A glutamate on a helix of the target, a DUF2493 domain-containing protein, stood out in the starting complex, where it met both a lysine and a tyrosine of the binder. The binder was an antibody Fv, made of a heavy-chain and a light-chain variable domain. All structures described here were computed, and all binding outcomes were predicted from them, not measured.

Target sequence: MKVGIVGGDSSYINIVDEILDKLIKDSGVYLFTMFSAGIKGSIHTEPSLAQQYSALRGIPCVRKEYTSLDKLIQGICKEVDYLIILNDKSQPIKRLFMSYKQTGKHGSIIEI

Starting design: VH: DVQLQESGPSLVKPSQTLSLTCSVTGDSIENKKLSWIRKFPGNRLEYMGYVAIDGTTYYNPSLKSRISITRDTSKNQYYLDLNSVTTEDTATYYCANANLRYWGQGTLVTVSA VL: DIVLTQSPATLSVTPGNSVSLSCRASQSISNLLHWYQQKSHESPRLLIKAASTLLSGIPSRFSGSGSGTDFTLSINSVETEDFGMYFCQQNYSRNYTFGGGTKLEIK

The predicted pose of the binder on its target:
């Protein structure tokens, strides 16, 4: 199962634990790959929460770079089986949520 | 925007149940995680537990037999119950968000005969 | 439980001097160590997340370092508003724990 995480930082790491534990309990799926997406050419001083979770818990992580926000949103909606949104109420997050909701795929939204 | 505020009695007698409310304004508590923390006289902080976004709970093992954390999404409130209190439960009680960045103002509860 | 040991318990400093506060974990917690300031009659204030990331609005004289078991909060050129209690906190386990605190006081 490919799990995307958008928003947040490592101070929210335990929420990811809680969500994955529930997925195991509810669906019996226990093999996960984290998915991390970014904008090509952006400068970041720290890894995404997906990358940090992968490093901390030893779960594989796939990283993809996109040329725009629109393509990033489309890429996430195509690639992930389950999307975790840490919602800071920003416009990129709102747009992603609306687009992902239309896919009918499962996910969790956490208000931060 | 979003604010947390603790409320409840400031004085509780030994053997009674301490009951506190964390009221949230500015946003719905649906899909939120909330923690309770207390600070003893002498500046020691203790994590008490949380209620997760799905309503499941985690409690500090030192409190597990005495503590209950619940919520009412229709009232936008979280609750802390601590049973069978002693004077050692005298503390300032806080609610805080998922990553412990935003805290309520705290409420002092004194347990005394 | 993961025990966080803070030292020193009290640190007396003249404003303008620099200080370092120690937090030592009983097991490796990666970088999942956070620093708080608490002044009298106030709620704890998060200063540093993930060992070294300074929160927005926190003065640049604060910095954090460390990974694994040994962590340091540094304050360059202490100002009078910096006096108070400092706590470390870990979220490596679900049972979050805090250090015993360091009181920063005027010398």
């Amino acid at each position: 199962m490919k799990v995307g995480i958008v928003g947040g930082d490592s101070s929210y790491i335990n929420i990811v634990d809680e969500i994955l534990d529930k997925l195991i309990k509810d669906s019996g799926v226990y093999l996960f790959t984290m998915f991390s997406a970014g904008i090509k050419g952006s400068i970041h001083t720290e890894p995404s929460l997906a990358q940090q979770y992968s490093a901390l818990r030893g779960i594989p992580c796939v990283r993809k770079e996109y040329t725009s926000l629109d393509k990033l949103i489309q890429g996430i909606c195509k690639e992930v089986d389950y999307l975790i949104i840490l919602n800071d109420k920003s416009q990129p997050i709102k747009r992603l949520f609306m687009s992902y909701k239309q896919t009918g795929k499962h996910g969790s939204i956490i208000e931060i | 925007d979003v604010q947390l505020q603790e409320s409840g009695p400031s004085l509780v007698k030994p053997s009674q149940t301490l009951s506190l409310t964390c009221s949230v304004t500015g946003d719905s508590i649906e899909n939120k995680k909330l923690s309770w923390i207390r600070k003893f006289p002498g500046n020691r902080l203790e994590y008490m537990g949380y209620v997760a976004i799905d309503g499941t709970t985690y409690y500090n093992p030192s409190l597990k037999s005495r503590i209950s954390i619940t919520r009412d999404t229709s009232k936008n409130q979280y609750y802390l119950d601590l049973n069978s209190v002693t004077t050692e439960d005298t503390a300032t009680y806080y609610c805080a968000n998922a990553n412990l960045r935003y805290w309520g103002q705290g409420t002092l509860v004194t347990v005394s005969a | 439980d993961i025990v966080l040991t803070q030292s020193p318990a009290t640190l007396s400093v003249t404003p303008g001097n620099s200080v370092s506060l120690s937090c030592r974990a009983s097991q490796s917690i990666s970088n999942l160590l956070h620093w708080y300031q608490q002044k009298s009659h106030e709620s704890p204030r998060l200063l540093i997340k993930a060992a070294s990331t300074l929160l927005s609005g926190i003065p640049s004289r604060f910095s954090g370092s460390g990974s694994g078991t040994d962590f340091t909060l540094s304050i360059n050129s202490v100002e009078t508003e910096d006096f108070g209690m400092y706590f470390c906190q870990q979220n490596y386990s679900r049972n979050y724990t805090f250090g015993g605190g360091t009181k920063l006081e005027i010398k």

Residues were numbered sequentially along each chain, not by an antibody convention. That glutamate, target E18, formed a salt bridge with heavy-chain K33 and a hydrogen bond with heavy-chain Y50. Along the same helix, target N14 met light-chain N91 and Y96, target D21 paired with light-chain R94, and target K22 paired with heavy-chain D54. Both chains touched the preceding target loop, D9 to Y12, while CDR-H1 and CDR-H2 lay against the target strand I109 to E111.

## Variant 1: heavy-chain N99V

With heavy-chain N99V, the binder was predicted to bind less readily than the starting design. In CDR-H3, N99 had rested against target S11 and Y12 and hydrogen-bonded to them. A valine side chain cannot form such bonds, which may explain the decline, but the variant could not be placed reliably on the target. The starting design remained the incumbent.

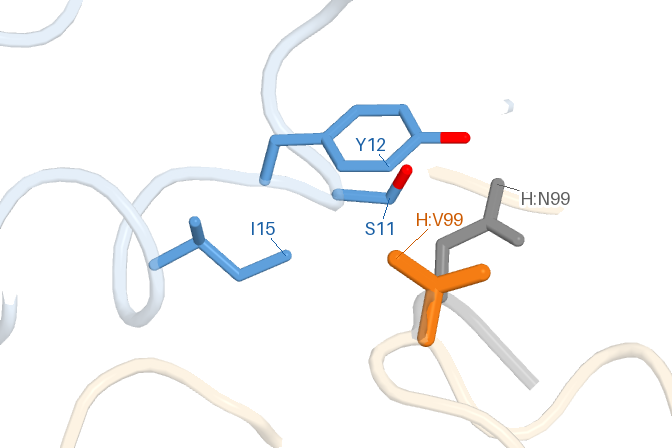
Heavy-chain N99V beside target S11, Y12 and I15, with the old side chain in gray, the new one in orange and target residues in blue. Dashes in these pictures mark polar contacts in a single prediction; a bond that most other predictions lack is treated as absent in the text.

## Variant 2: light-chain S30N/L32H

Light-chain S30N/L32H weakened predicted binding and was dropped. Both positions lay in CDR-L1, where S30 had only grazed target L56 and L32 had nestled against target S10, I13 and L56. A polar histidine plausibly suited that partly hydrophobic patch less well than leucine. No dependable bound arrangement emerged, however, and the effects of the two substitutions could not be separated.

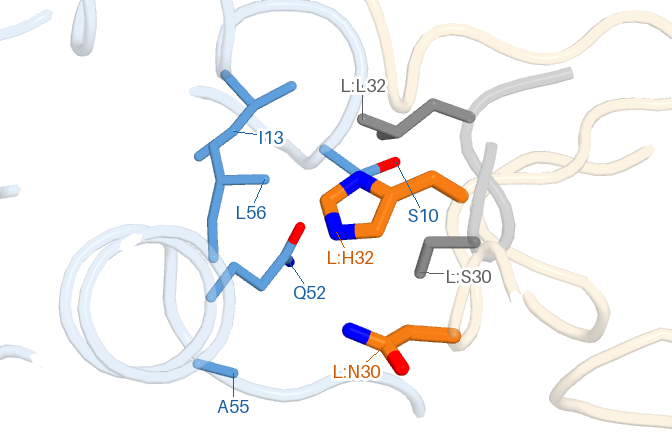
Light-chain S30N/L32H with target S10, I13, Q52, A55 and L56.

## Variant 3: heavy-chain Y50R

Heavy-chain Y50R was likely neutral for binding relative to the incumbent. This CDR-H2 position stayed against target E18, exchanging a hydrogen bond for a salt bridge. Elsewhere in the heavy chain, N31 gained packing with target E111 and A98 shifted from target Y12 to I15, while K33 and I53 lost their packing with target E18 and I110, respectively. The gains and losses may have cancelled, and Y50 was kept.

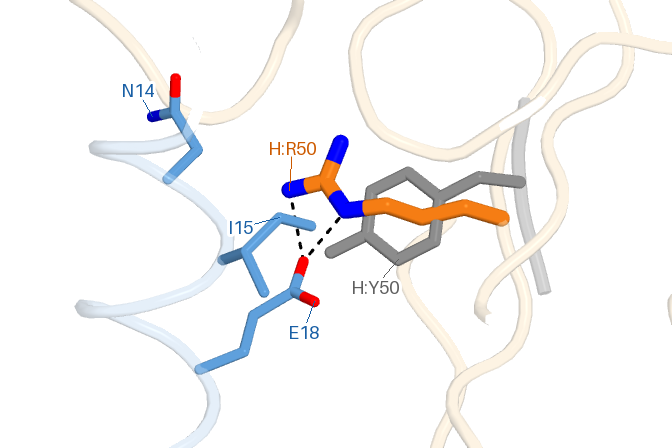
Heavy-chain Y50R with target N14, I15 and E18.

## Variant 4: heavy-chain N99I

Taken on its own, heavy-chain N99I appeared to disfavor binding in the model. Isoleucine offered more hydrophobic surface than valine, but it likewise lacked the amide that suited asparagine to target S11 and Y12. The complex was too uncertain to show new contacts, so lost hydrogen bonding was only an inferred cause. The incumbent stood.

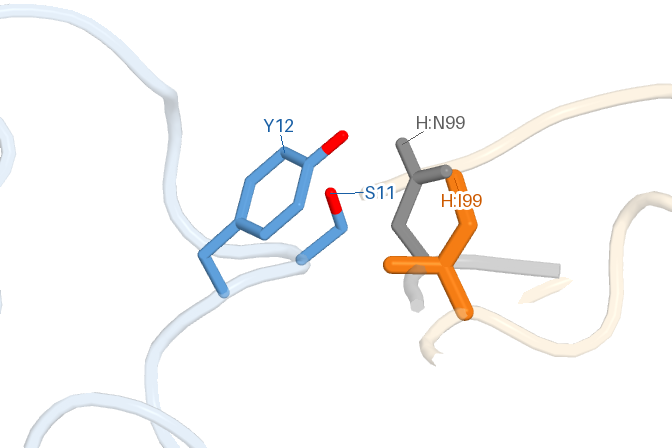
Heavy-chain N99I with target S11 and Y12.

## Variant 5: light-chain L32A

The light-chain L32A variant was predicted to bind more loosely than the incumbent and was set aside. Alanine removed most of the side chain that had reached target S10, I13 and L56. Although the variant's position on the target was unresolved, this single substitution suggested that the hydrophobic bulk of leucine was useful there.

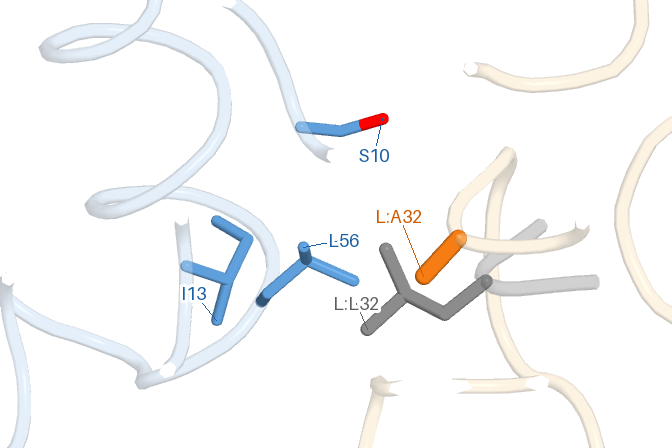
Light-chain L32A with target S10, I13 and L56.

## Variant 6: heavy-chain N31R/light-chain Y92F

Modeling suggested that, upon heavy-chain N31R/light-chain Y92F, the binder gained affinity. In CDR-H1, R31 preserved the packing against target I109 and the backbone-to-backbone hydrogen bond with target E111. In CDR-L3, Y92 had leaned on target L56, whereas F92 made a backbone hydrogen bond to target R57.

That new bond may have helped, as may a positive charge near the acidic target E111, though no salt bridge appeared there. Neither substitution could be credited alone, and both were carried into the new incumbent.

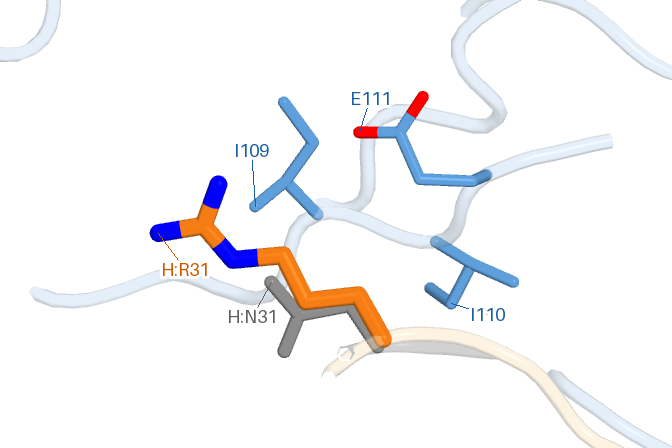
Heavy-chain N31R with target I109, I110 and E111.

## Variant 7: heavy-chain N99V

With heavy-chain N99V added to the new incumbent, the binder was expected to bind far less readily. N99 had still been hydrogen-bonded to target S11 and Y12, and valine again left no trustworthy model of the complex. The gain made elsewhere apparently could not make up for losing this polar side chain, so N99 stayed.

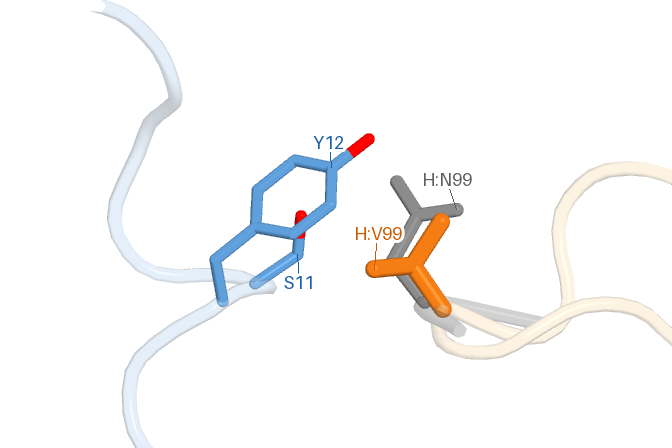
Heavy-chain N99V with target S11 and Y12.

## Variant 8: heavy-chain R31N/N99V

Heavy-chain R31N/N99V greatly weakened predicted binding. It restored the original asparagine beside target I109 and E111 while removing the one that bonded to target S11 and Y12. The new contacts could not be established. Since N99V alone had caused a large decline from the same incumbent, the result said little about position 31. Neither substitution was kept.

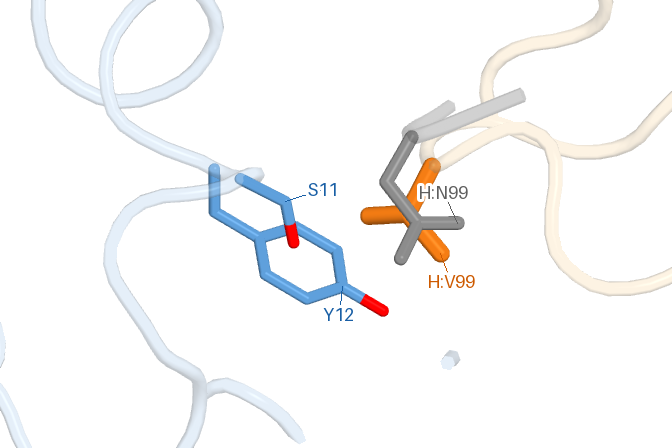
Heavy-chain N99V beside target S11 and Y12.

## Variant 9: heavy-chain A52S

Relative to the incumbent, heavy-chain A52S was predicted to be beneficial for binding. In CDR-H2, alanine had scarcely reached target E18, whereas serine hydrogen-bonded to it. A hydroxyl can donate to a carboxylate while adding very little volume, which probably suited a glutamate already flanked by heavy-chain K33 and Y50. This variant became the incumbent.

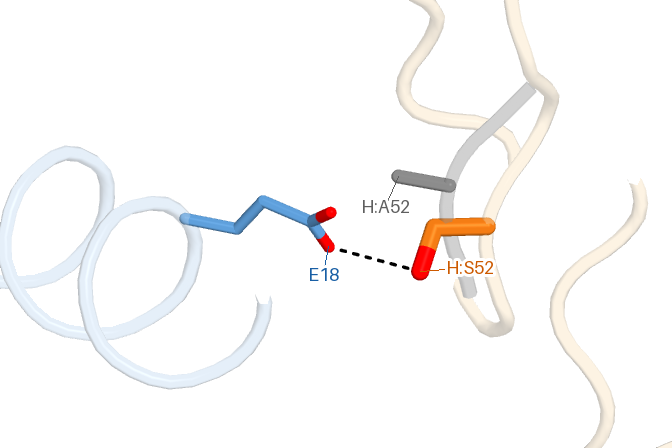
Heavy-chain A52S with target E18.

## Variant 10: heavy-chain N99G/light-chain L32M

Taken together, heavy-chain N99G/light-chain L32M appeared to disfavor modeled binding strongly. Glycine removed the side chain that had engaged target S11 and Y12 and may have loosened CDR-H3. Methionine put a more flexible chain where leucine had touched target S10 and L56. With no reliable complex and neither substitution tested alone, the loss could not be apportioned. The incumbent was unchanged.

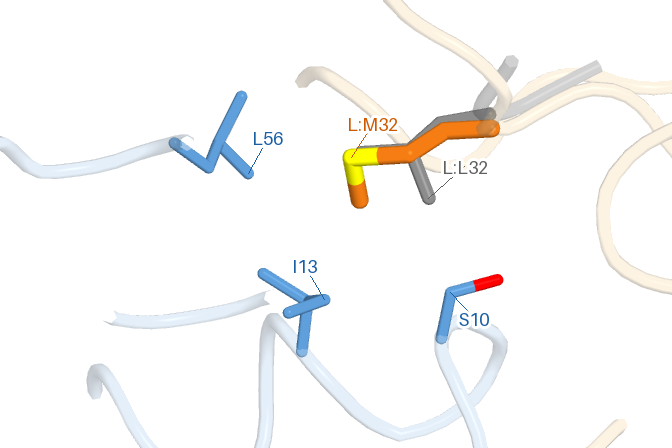
Light-chain L32M with target S10, I13 and L56.

## Variant 11: heavy-chain R31N/light-chain R94K

The heavy-chain R31N/light-chain R94K variant was computed to bind more loosely than the incumbent and was not adopted. Heavy-chain position 31 kept its contacts with target I109 and E111. In CDR-L3, R94 had formed a salt bridge with target D21, but K94 merely brushed target N14. Heavy-chain K33 also gained packing against target I15.

The lost salt bridge was the most visible explanation, since lysine has the same charge as arginine but a shorter reach. The reversion at heavy-chain position 31 could also have contributed.

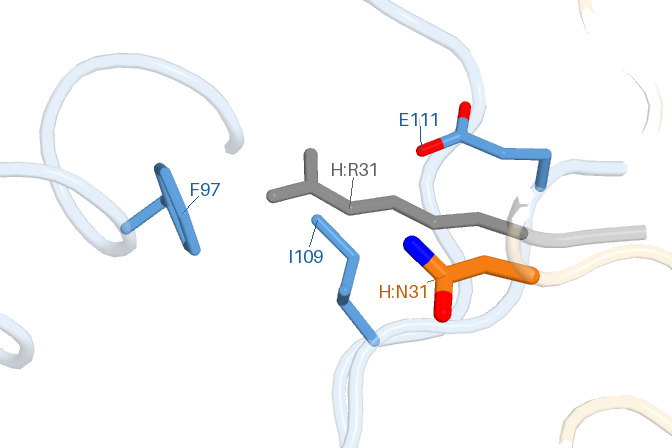
Heavy-chain R31N with target F97, I109 and E111.

## Variant 12: heavy-chain N99V

Modeling suggested that, upon heavy-chain N99V, the binder lost a great deal of affinity. This time the contacts were readable: valine still lay against target S11 and Y12 but no longer hydrogen-bonded to them. Heavy-chain K33 shifted its packing from target E18 to I15, and heavy-chain D54 and A98 lost theirs with target K22 and Y12, respectively. Filling the space thus seemed insufficient without the polar bonds, in keeping with the other substitutions at this position. N99 was retained.

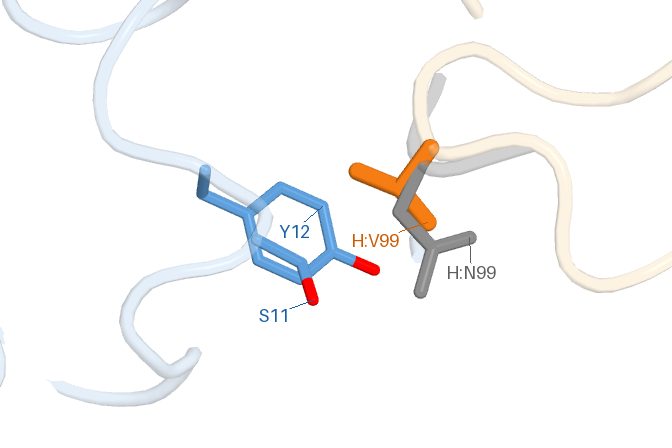
Heavy-chain N99V next to target S11 and Y12.

## Variant 13: light-chain Y96S

Carrying light-chain Y96S, the binder was predicted to engage the target less readily. The CDR-L3 tyrosine had both pressed against target N14 and hydrogen-bonded to it, whereas serine made no lasting contact with the target. Serine kept a hydroxyl but presumably could not deliver it without the length of the ring. New packing between heavy-chain K33 and target I15 did not appear to compensate, and Y96 stayed.

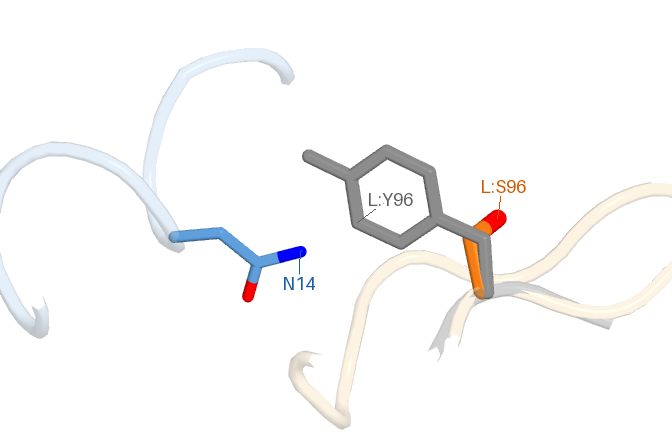
Light-chain Y96S with target N14.

## Variant 14: heavy-chain K33Y

Heavy-chain K33Y strengthened predicted binding. The CDR-H1 lysine had lain against target E18 and formed a salt bridge with it. Tyrosine hydrogen-bonded to that glutamate instead and spread its packing across target I15, E18 and I110, linking the helix and the strand.

The broader hydrophobic contact seemed to outweigh the costs: the salt bridge disappeared, heavy-chain Y50 lost its hydrogen bond to target E18, and heavy-chain D54 now sat near the like charge of that glutamate. This variant became the incumbent.

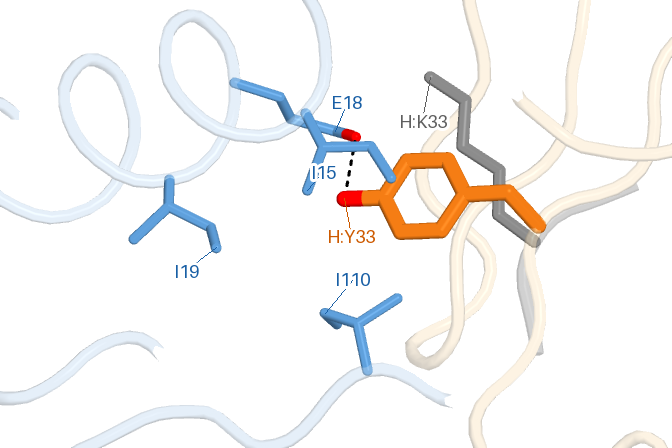
Heavy-chain K33Y with target I15, E18, I19 and I110.

## Variant 15: heavy-chain S52R/light-chain T53S

Relative to the incumbent, heavy-chain S52R/light-chain T53S was predicted to be highly detrimental to binding. Heavy-chain S52 had by then been hydrogen-bonding to target E18 and K22, whereas arginine packed against E18 and formed a salt bridge with it. Heavy-chain Y50 regained its hydrogen bond to target E18, and heavy-chain D54 no longer lay close to that like charge. However, D54 lost its salt bridge with target K22, and heavy-chain Y33 lost its packing against target E18.

In CDR-L2, light-chain S53 preserved the hydrogen bond to target E46. Crowding by arginine was therefore the more plausible cause, though it was not isolated. Both substitutions were dropped.

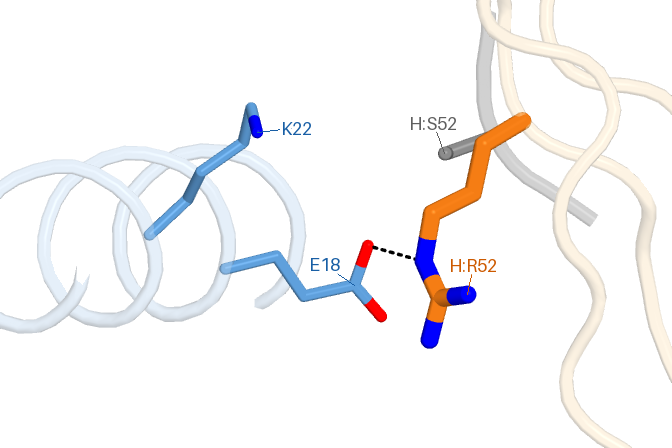
Heavy-chain S52R with target E18 and K22.

## The resulting design

Variant 14 was the best overall and was predicted to bind far better than the starting design. It carried heavy-chain N31R/K33Y/A52S and light-chain Y92F, and its interface was modeled with confidence.

Final design: VH: DVQLQESGPSLVKPSQTLSLTCSVTGDSIERKYLSWIRKFPGNRLEYMGYVSIDGTTYYNPSLKSRISITRDTSKNQYYLDLNSVTTEDTATYYCANANLRYWGQGTLVTVSA VL: DIVLTQSPATLSVTPGNSVSLSCRASQSISNLLHWYQQKSHESPRLLIKAASTLLSGIPSRFSGSGSGTDFTLSINSVETEDFGMYFCQQNFSRNYTFGGGTKLEIK

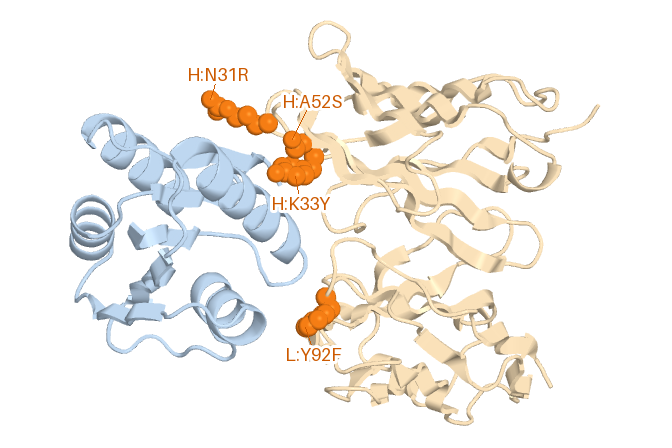
The whole final complex, with the target in pale blue, the binder in pale orange and the side chains that differ from the start as orange spheres.

## What the predictions favored

The clearest preference was for asparagine at heavy-chain position 99, hydrogen-bonded to target S11 and Y12. Around target E18, the predictions favored neutral hydrogen-bond donors: a small serine at heavy-chain position 52, and a tyrosine at heavy-chain position 33 that also covered target I15 and I110. In the light chain, they favored the hydrophobic bulk of L32 against target S10 and L56, and the long reach of Y96 toward target N14. Heavy-chain R31 and light-chain F92 were favored as a pair, and light-chain R94 opposite target D21 seemed worth keeping, though none of these was tested alone.

The predictions argued against nonpolar replacements for heavy-chain N99 and against shrinking light-chain L32 or Y96. Adding arginine near target E18 brought no predicted gain, being neutral at heavy-chain position 50 and part of a much poorer variant at position 52. At that glutamate, close fit and well-placed hydroxyls appeared to matter more than extra positive charge.